Student: The target is a PTS sugar transporter subunit IIB from Leuconostoc. The site is mostly helical, mixing small and nonpolar side chains with a few charges. How can a binder cover the greasy part and still satisfy the polar groups?

The target sequence is: MAIKKIMLACDASATTPLLVATIEKAISAQDKNVMVFATTSPHIDDKILSEQPSIVLLAPQLAYLKGEVKAQTDQVGVPLAVIQLNDFNDMNGERILQLAERFMYR

The starting 91-residue minibinder is: SRKKRFSSSEFRAASKEIIREMKKAAKKGNEKKIFKALLKLVQLLDGFSELSDEAFEALVEFFRPVVLEPEFNEESFKLLEELVEIVIEDN

Folding the sequences together gives this model.
């Protein structure tokens, strides 16, 4: 029973580790059996193949890539969602985890 | 753009002010203000430069315990001040 993986795609170097930490806090606080990892936009396709995430989350700054990424995620049957701007700006790990869980167990 | 918005001396001064704000909030136990200061710091870092692998790893090691188990002590702030200097040296 492999742990389910949430991929976070975000190009902001210092913001990314803080955002990951807030999601990890929500995972731990709710005792979820999931993990989160981050990648940057050039590596989304490669990381989908290598890590086989259960969901891809795009930072709102990467929303322009949604169509391109959806082509690949549809091929492998992986859900895709864009993080809402307010949740990203507030680094709301709880709401971002809720977004991931809404789609990753379908 | 990759162009810096401000000099290394301006970055150091702004970072010191944010860390001072964070220390004050930590003494009062004001987690909301600590988190707001963290947001200011990451915005400053992202506006200054792209992080080296060394700086990125240091941020991961700093943020995880601070967010997960919020203990704001002198060691944490010393590490953060050292991170600021690493970022300046890389650029």
């Amino acid at each position: 029973m492999a742990i389910k993986k949430i991929m976070l795609a975000c190009d902001a170097s210092a913001t990314t580790p803080l955002l990951v930490a807030t999601i990890e806090k929500a995972i731990s606080a709710q005792d979820k059996n999931v993990m989160v990892f981050a990648t940057t936009s050039p590596h989304i396709d490669d990381k989908i193949l290598s890590e086989q995430p259960s969901i891809v989350l795009l930072a709102p700054q990467l929303a322009y890539l949604k169509g391109e990424v959806k082509a690949q995620t549809d091929q492998v049957g992986v859900p895709l969602a864009v993080i809402q701007l307010n949740d990203f700006n507030d680094m709301n790990g709880e709401r971002i985890l809720q977004l991931a869980e809404r789609f990753m167990y379908r | 753009s990759r162009k810096k918005r401000f000099s290394s001396s301006e970055f150091r001064a702004a970072s010191k002010e944010i860390i001072r704000e964070m220390k004050k909030a930590a003494k009062k136990g004001n987690e909301k203000k600590i988190f707001k200061a963290l947001l200011k710091l990451v915005q400053l870092l992202d506006g200054f430069s792209e992080l080296s692998d060394e700086a990125f790893e240091a941020l991961v090691e700093f943020f995880r315990p601070v967010v997960l188990e919020p203990e704001f002590n002198e060691e944490s702030f010393k590490l953060l001040e050292e991170l600021v200097e690493i970022v300046i040296e890389d650029n």

Tutor: It starts by using its second and third helices. Binder Val42, Leu45, Phe56, Leu59 and Phe63 cover the target patch around Ala14, Pro17 and Leu18. Binder Asp46 hydrogen-bonds to the backbone of target Ser13, Ala14 and Thr15, and binder Arg64 pairs with target Glu24. All structures and binding outcomes here are model predictions, with no assay behind them. We compare each design with the parent, the best one so far.

Student: What does F35L do?

Tutor: It is predicted to be beneficial and becomes the parent. In helix 2, Phe35 lies against target Thr22 and Met91, whereas leucine only grazes Met91. Binder Glu31 and Lys36 gain salt bridges to target Lys25 and Asp90, and binder Leu39 reaches target Phe88. Removing the ring may let this helix settle better.

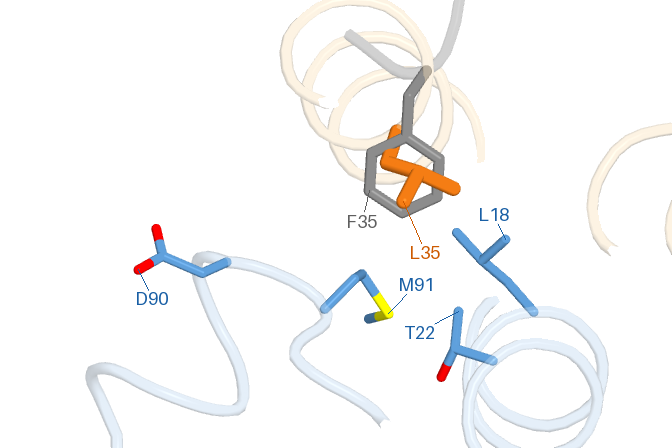
F35L beside target Leu18, Thr22, Asp90 and Met91, with the old side chain gray, the new one orange and target residues blue. The close-ups each come from a single predicted structure, whose polar contacts are dashed; the text follows the consensus of the predictions, so the two can differ.

Student: What about L38M+D46M+L51Y?

Tutor: Computed binding goes down sharply, and the model cannot place the binder reliably. In the parent, Leu38 contacts target Leu18 and Leu51 contacts target Ala14. Methionine cannot reproduce Asp46's hydrogen bonds, a plausible cause, though the mutations are not separated.

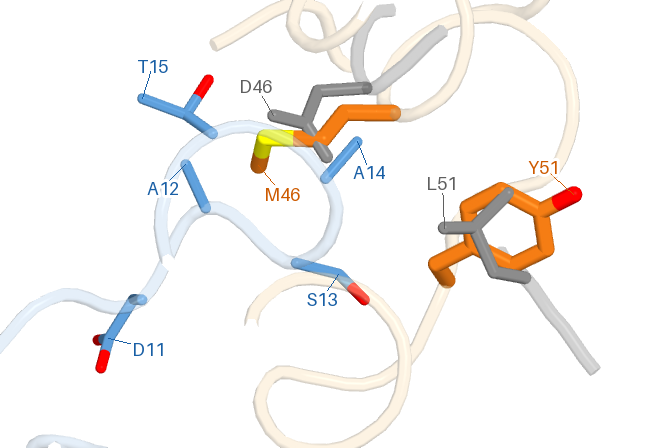
D46M and L51Y laid onto the parent's pose, near target residues Asp11 through Thr15.

Student: And F77Y?

Tutor: It is expected to reduce affinity, so the parent stays. Neither ring at this helix 4 position makes a lasting target contact, leaving the loss unexplained by the interface.

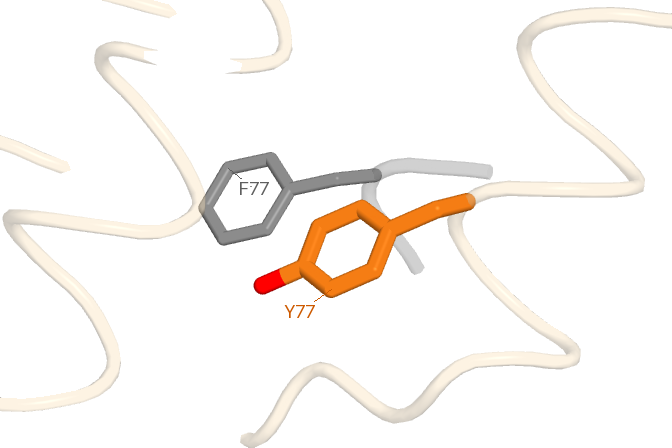
F77Y, with no target residue close enough to draw.

Student: How does V42A+S49A+E89K fare?

Tutor: It is more likely to bind, by the model, and is carried forward. Alanine at 42 keeps valine's contacts with target Ala14 and Thr15 but gives up Leu18, which binder Leu39 now reaches. A smaller residue may allow a closer fit. Binder positions 49 and 89 have no steady target contact, but could still contribute.

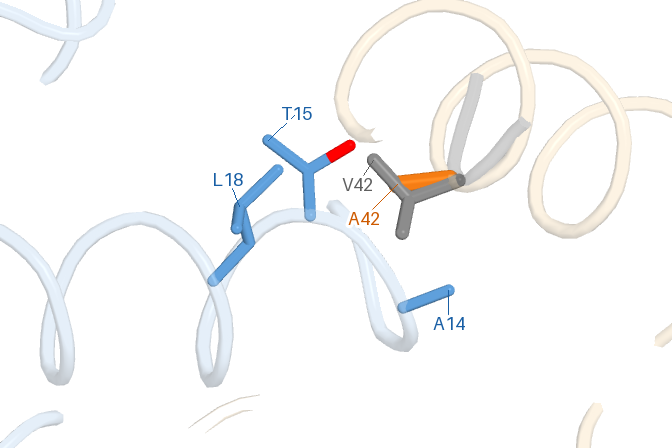
V42A with target Ala14, Thr15 and Leu18.

Student: What happens with K36E+L45V+L51Y+F63L?

Tutor: The set is predicted to be deleterious and is dropped. Glu36 replaces a salt bridge with a negative charge near target Asp90. Val45 still touches target Ala14, but Tyr51 leaves Ser13 and Ala14, and Leu63 holds Leu18 while losing Pro17. Repulsion and thinner packing could both matter.

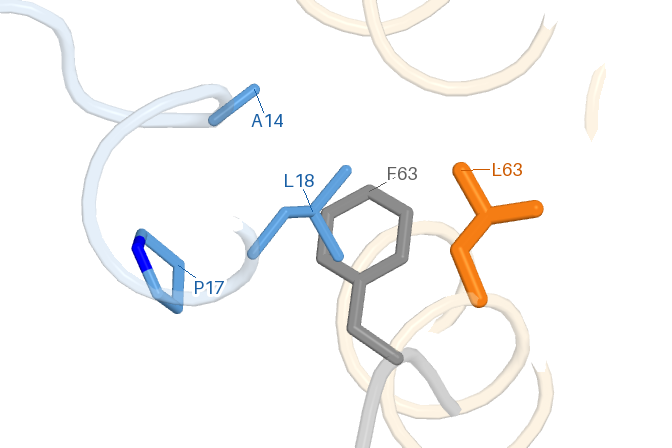
F63L with target Ala14, Pro17 and Leu18.

Student: And D46R alone?

Tutor: It is far less likely to bind, by the model, with no dependable pose. Asp46 sits where a target loop enters a helix, and hydrogen-bonds to Thr15 as well as the backbone of residues 13 to 15. Exposed backbone NH groups at a helix start suit a carboxylate. Arginine is long, positive and itself a donor, so it probably cannot fill that role.

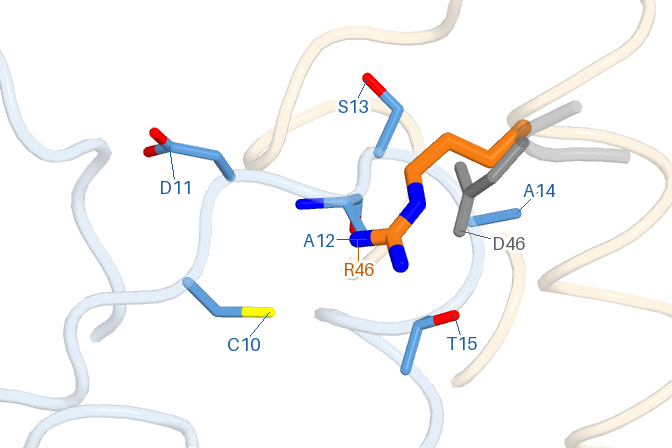
D46R laid onto the parent's pose, near target residues Cys10 through Thr15.

Student: What comes of L35E+K36A+R64K?

Tutor: Computed binding falls steeply, and the parent remains. Glu35 trades a light touch on target Met91 for a salt bridge with Lys25, and Lys64 preserves the pairing with target Glu24. Ala36 loses the bridge to target Asp90. That loss, or the cost of putting a charge at 35, may outweigh the new pair.

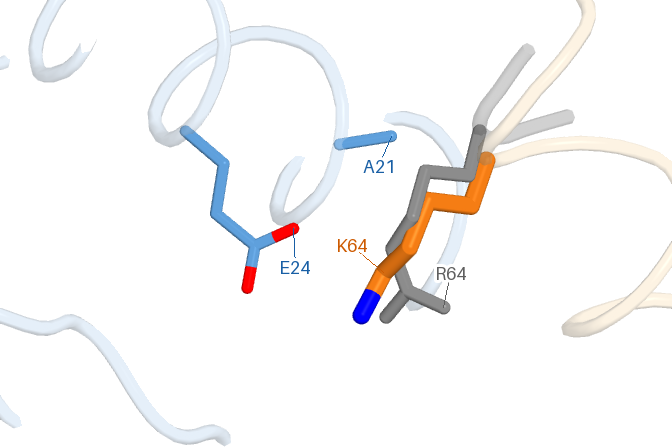
R64K with target Ala21 and Glu24.

Student: What about E31D+F56Y?

Tutor: The pair is predicted to be neutral and is not kept. The shorter Asp31 loses the salt bridge to target Lys25, while Tyr56 rests on target Pro17 as phenylalanine does. That bridge seems dispensable here.

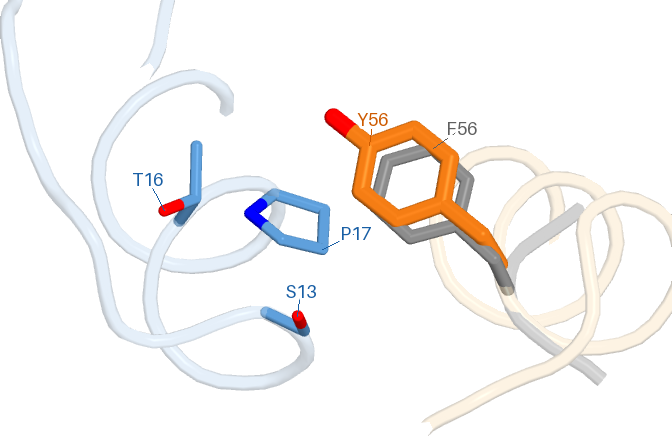
F56Y with target Ser13, Thr16 and Pro17.

Student: And L39V+D46Q?

Tutor: This is expected to reduce affinity greatly, and the binder's placement becomes uncertain. The parent's Leu39 spans target Leu18, Phe88, Asn89 and Met91, and valine has less reach. Glutamine can hydrogen-bond but lacks Asp46's charge, so two contact points may suffer together.

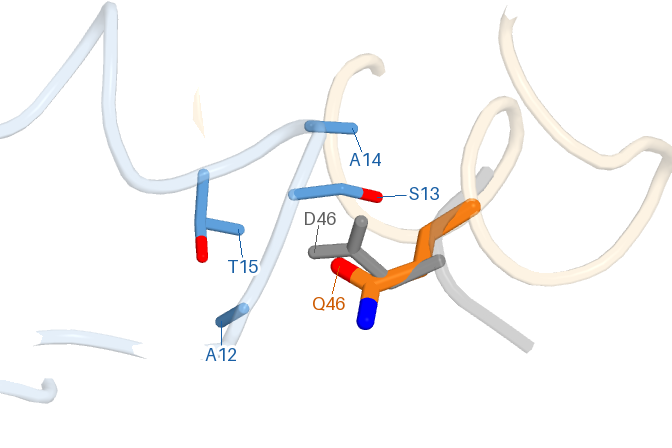
D46Q with target Ala12, Ser13, Ala14 and Thr15.

Student: How about L39G+D46I+V60F+F63W?

Tutor: The combination is predicted to be strongly deleterious, again without a trustworthy pose. Glycine removes the side chain at 39, and isoleucine cannot supply Asp46's hydrogen bonds. Positions 60 and 63, both against target Pro17 in the parent, grow bulkier. Any of these could be responsible.

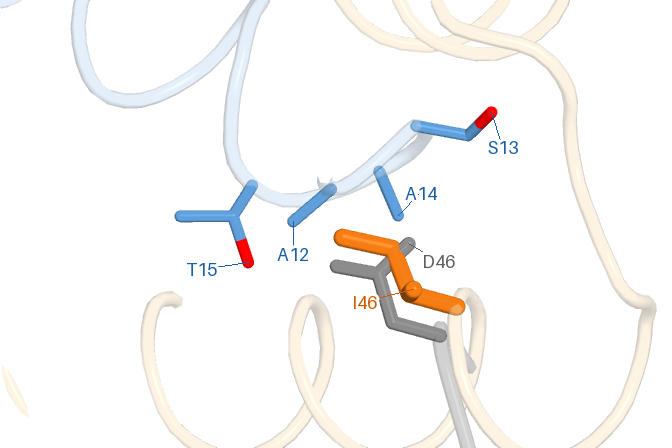
D46I laid onto the parent's pose, near target Ala12, Ser13, Ala14 and Thr15.

Student: What does E31A+L39W+F63W do?

Tutor: Computed binding drops a long way, so it is discarded. Trp39 keeps leucine's partners, adds target Thr15 and hydrogen-bonds to the backbone of target Asn89. However, Trp63 loses target Pro17, and the salt bridges from binder positions 31 and 36 disappear. The large rings may keep the helices from seating well.

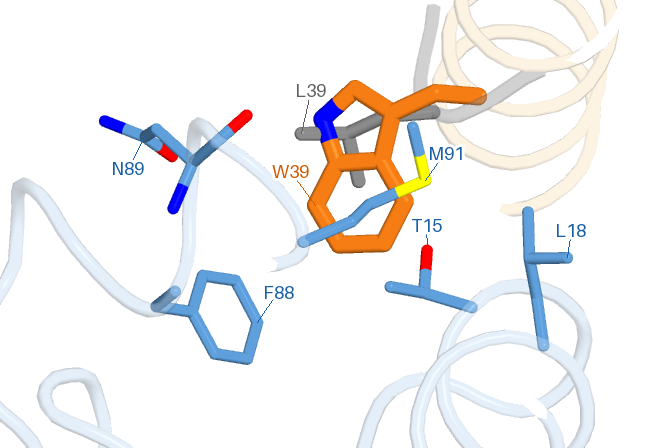
L39W with target Thr15, Leu18, Phe88, Asn89 and Met91.

Student: And K33R+L39I+Q43L+F56T?

Tutor: It is expected to enhance affinity and becomes the parent. Ile39 shifts from target Leu18, Phe88 and Asn89 to Asp90, keeping Met91. Leu43 brushes target Thr15, Thr56 leaves target Pro17 and skims Ser13, and Arg33 makes no lasting contact. Binder Lys36 also loses its salt bridge, so that pair appears optional. The contacts do not readily explain the gain.

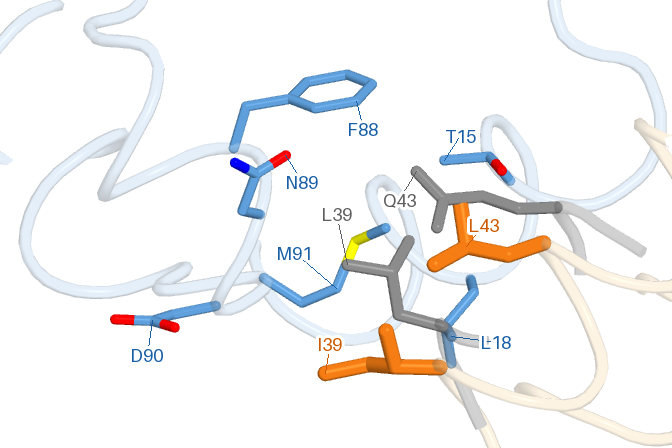
L39I and Q43L with target Thr15, Leu18 and Phe88 through Met91.

Student: What happens with N30D+V60T?

Tutor: Computed binding goes up, and both mutations are carried forward. Loop position 30 has no steady target contact before or after, and Thr60 touches target Pro17 more lightly than valine. The interface offers no clear reason for the improvement.

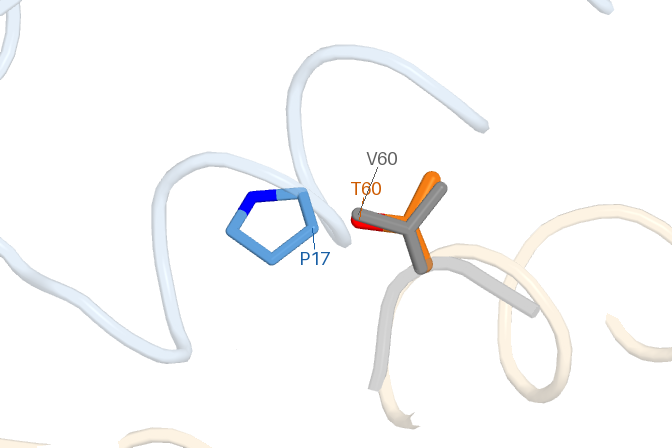
V60T with target Pro17.

Student: And A37L+L68V?

Tutor: Predicted binding is about unchanged, so the parent stays. Position 37 remains off the interface, and Val68 lies against target Lys25 as leucine does. Binder Leu51 gains a backbone hydrogen bond to target Ser13 while binder Glu31 loses its salt bridge, and these may offset each other.

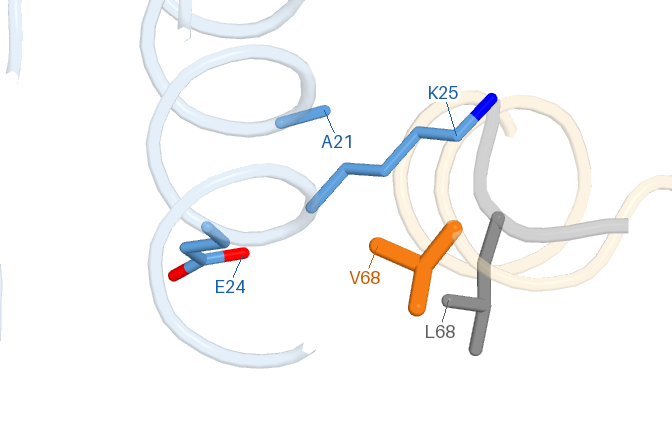
L68V with target Ala21, Glu24 and Lys25.

Student: What about I39V?

Tutor: It is less likely to bind, by the model, and is not kept. Valine retains target Met91 but no longer reaches Asp90. With only one methyl group removed, this suggests that isoleucine's extra length provides useful packing.

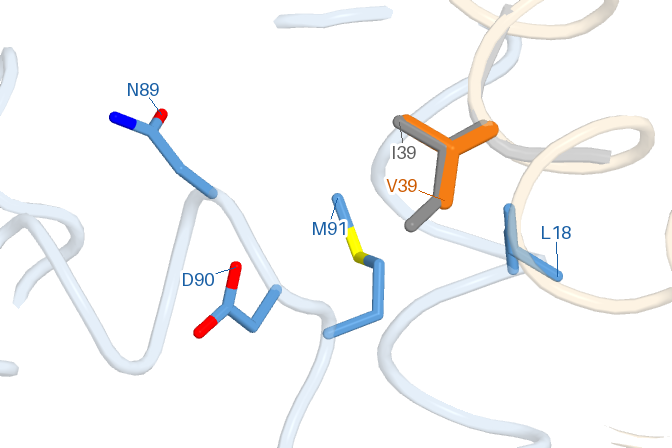
I39V with target Leu18, Asn89, Asp90 and Met91.

Student: And F6Y?

Tutor: It is predicted to be neutral, leaving the parent in place. Neither residue at this loop position stays in contact with the target, so the added hydroxyl has no evident partner there.

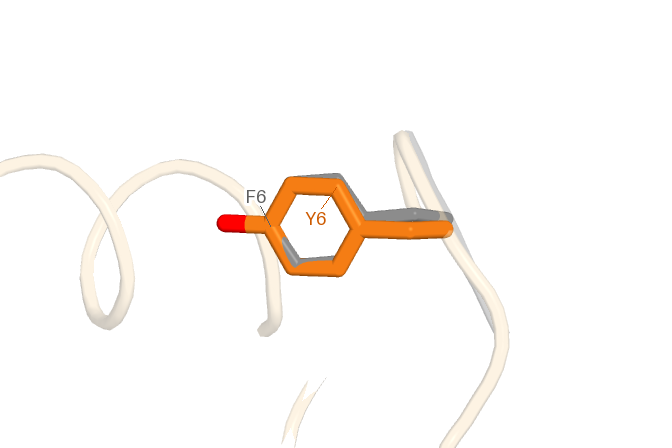
F6Y, with no target residue near enough to show.

Student: How does I39L+A42G+D46E+L68N fare?

Tutor: It is expected to reduce affinity substantially and is dropped. Glu46 keeps the charge and the hydrogen bonds to target Ala14 and Thr15, but loses the one to Ser13. Gly42 hardly contacts target Ala14 and may loosen the helix. Leu39 swaps target Asp90 for Thr15 and Asn89, while Asn68 stays against target Lys25. Aspartate's shorter length may matter, though this design does not isolate it.

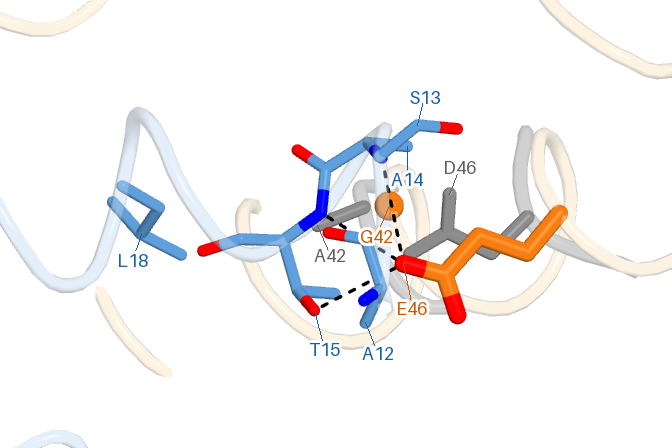
D46E and A42G with target Ala12 through Thr15 and Leu18.

Student: What about L35K+T56L+F63N?

Tutor: It is much less likely to bind, by the model. Lys35 replaces leucine's glancing contacts with packing on target Met91 and hydrogen bonds to the backbone of Asp90 and Met91. Leu56 touches target Pro17, as Thr56 does in this parent. Asn63 loses Pro17 and puts a polar group against target Leu18, which may cost more than the new bonds return.

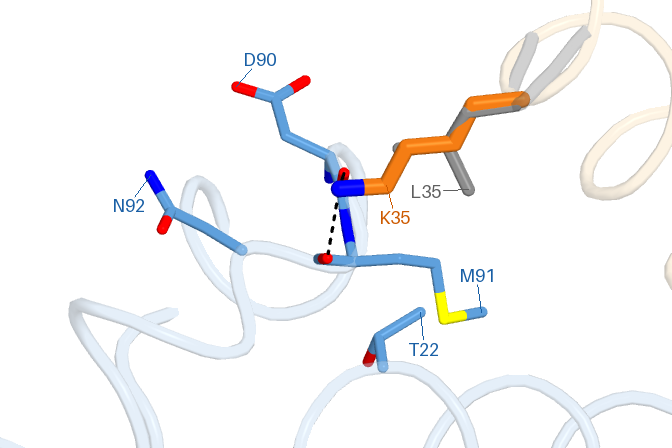
L35K with target Thr22, Asp90, Met91 and Asn92.

Student: Which design is best overall, and what does this target want?

Tutor: The parent formed by N30D+V60T is best. It also carries F35L, V42A+S49A+E89K and K33R+L39I+Q43L+F56T. It is far more likely to bind than the start, by the model, and its interface is predicted with confidence.

Its sequence is: SRKKRFSSSEFRAASKEIIREMKKAAKKGDEKRILKALIKLALLLDGFAELSDEATEALTEFFRPVVLEPEFNEESFKLLEELVEIVIKDN

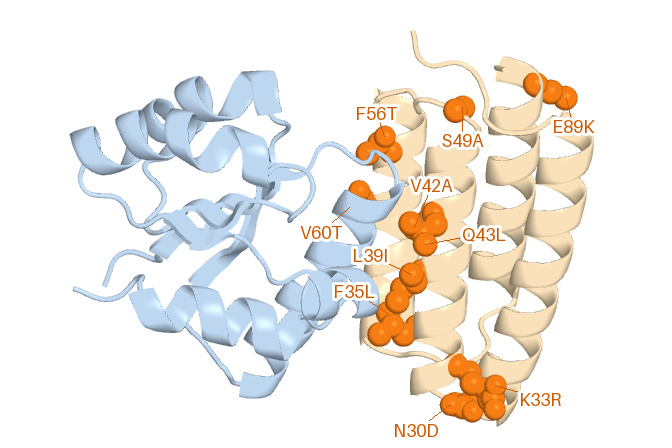
The final complex, with the target pale blue, the binder pale orange and side chains that differ from the start as orange spheres.

Tutor: Above all, the predictions favor aspartate at binder position 46, hydrogen-bonded to target Ser13, Ala14 and Thr15. Every design replacing it fares far worse, although only arginine is tested alone.

Around it they favor nonpolar side chains of moderate size. Binder Ala42, Leu45, Leu51 and Leu59 surround target Ala14, and Leu38 meets target Leu18. Phe63 covers both target Pro17 and Leu18, and each replacement with a reliable pose loses Pro17. Near target Met91, leucine is preferred to phenylalanine at 35, and isoleucine to valine at 39.

At the edge, binder Arg64 pairs with target Glu24, Val67 lies against target Ala21, Thr22 and Lys25, and Leu68 also meets Lys25. The salt bridges from binder positions 31 and 36 look less important.

The predictions argue against replacing Asp46 or Phe63, and against tyrosine at 77. More tentatively, since these mutations come in groups, they disfavor a charge at 35, an acid at 36 facing target Asp90, tryptophan at 39, and glycine at 39 or 42.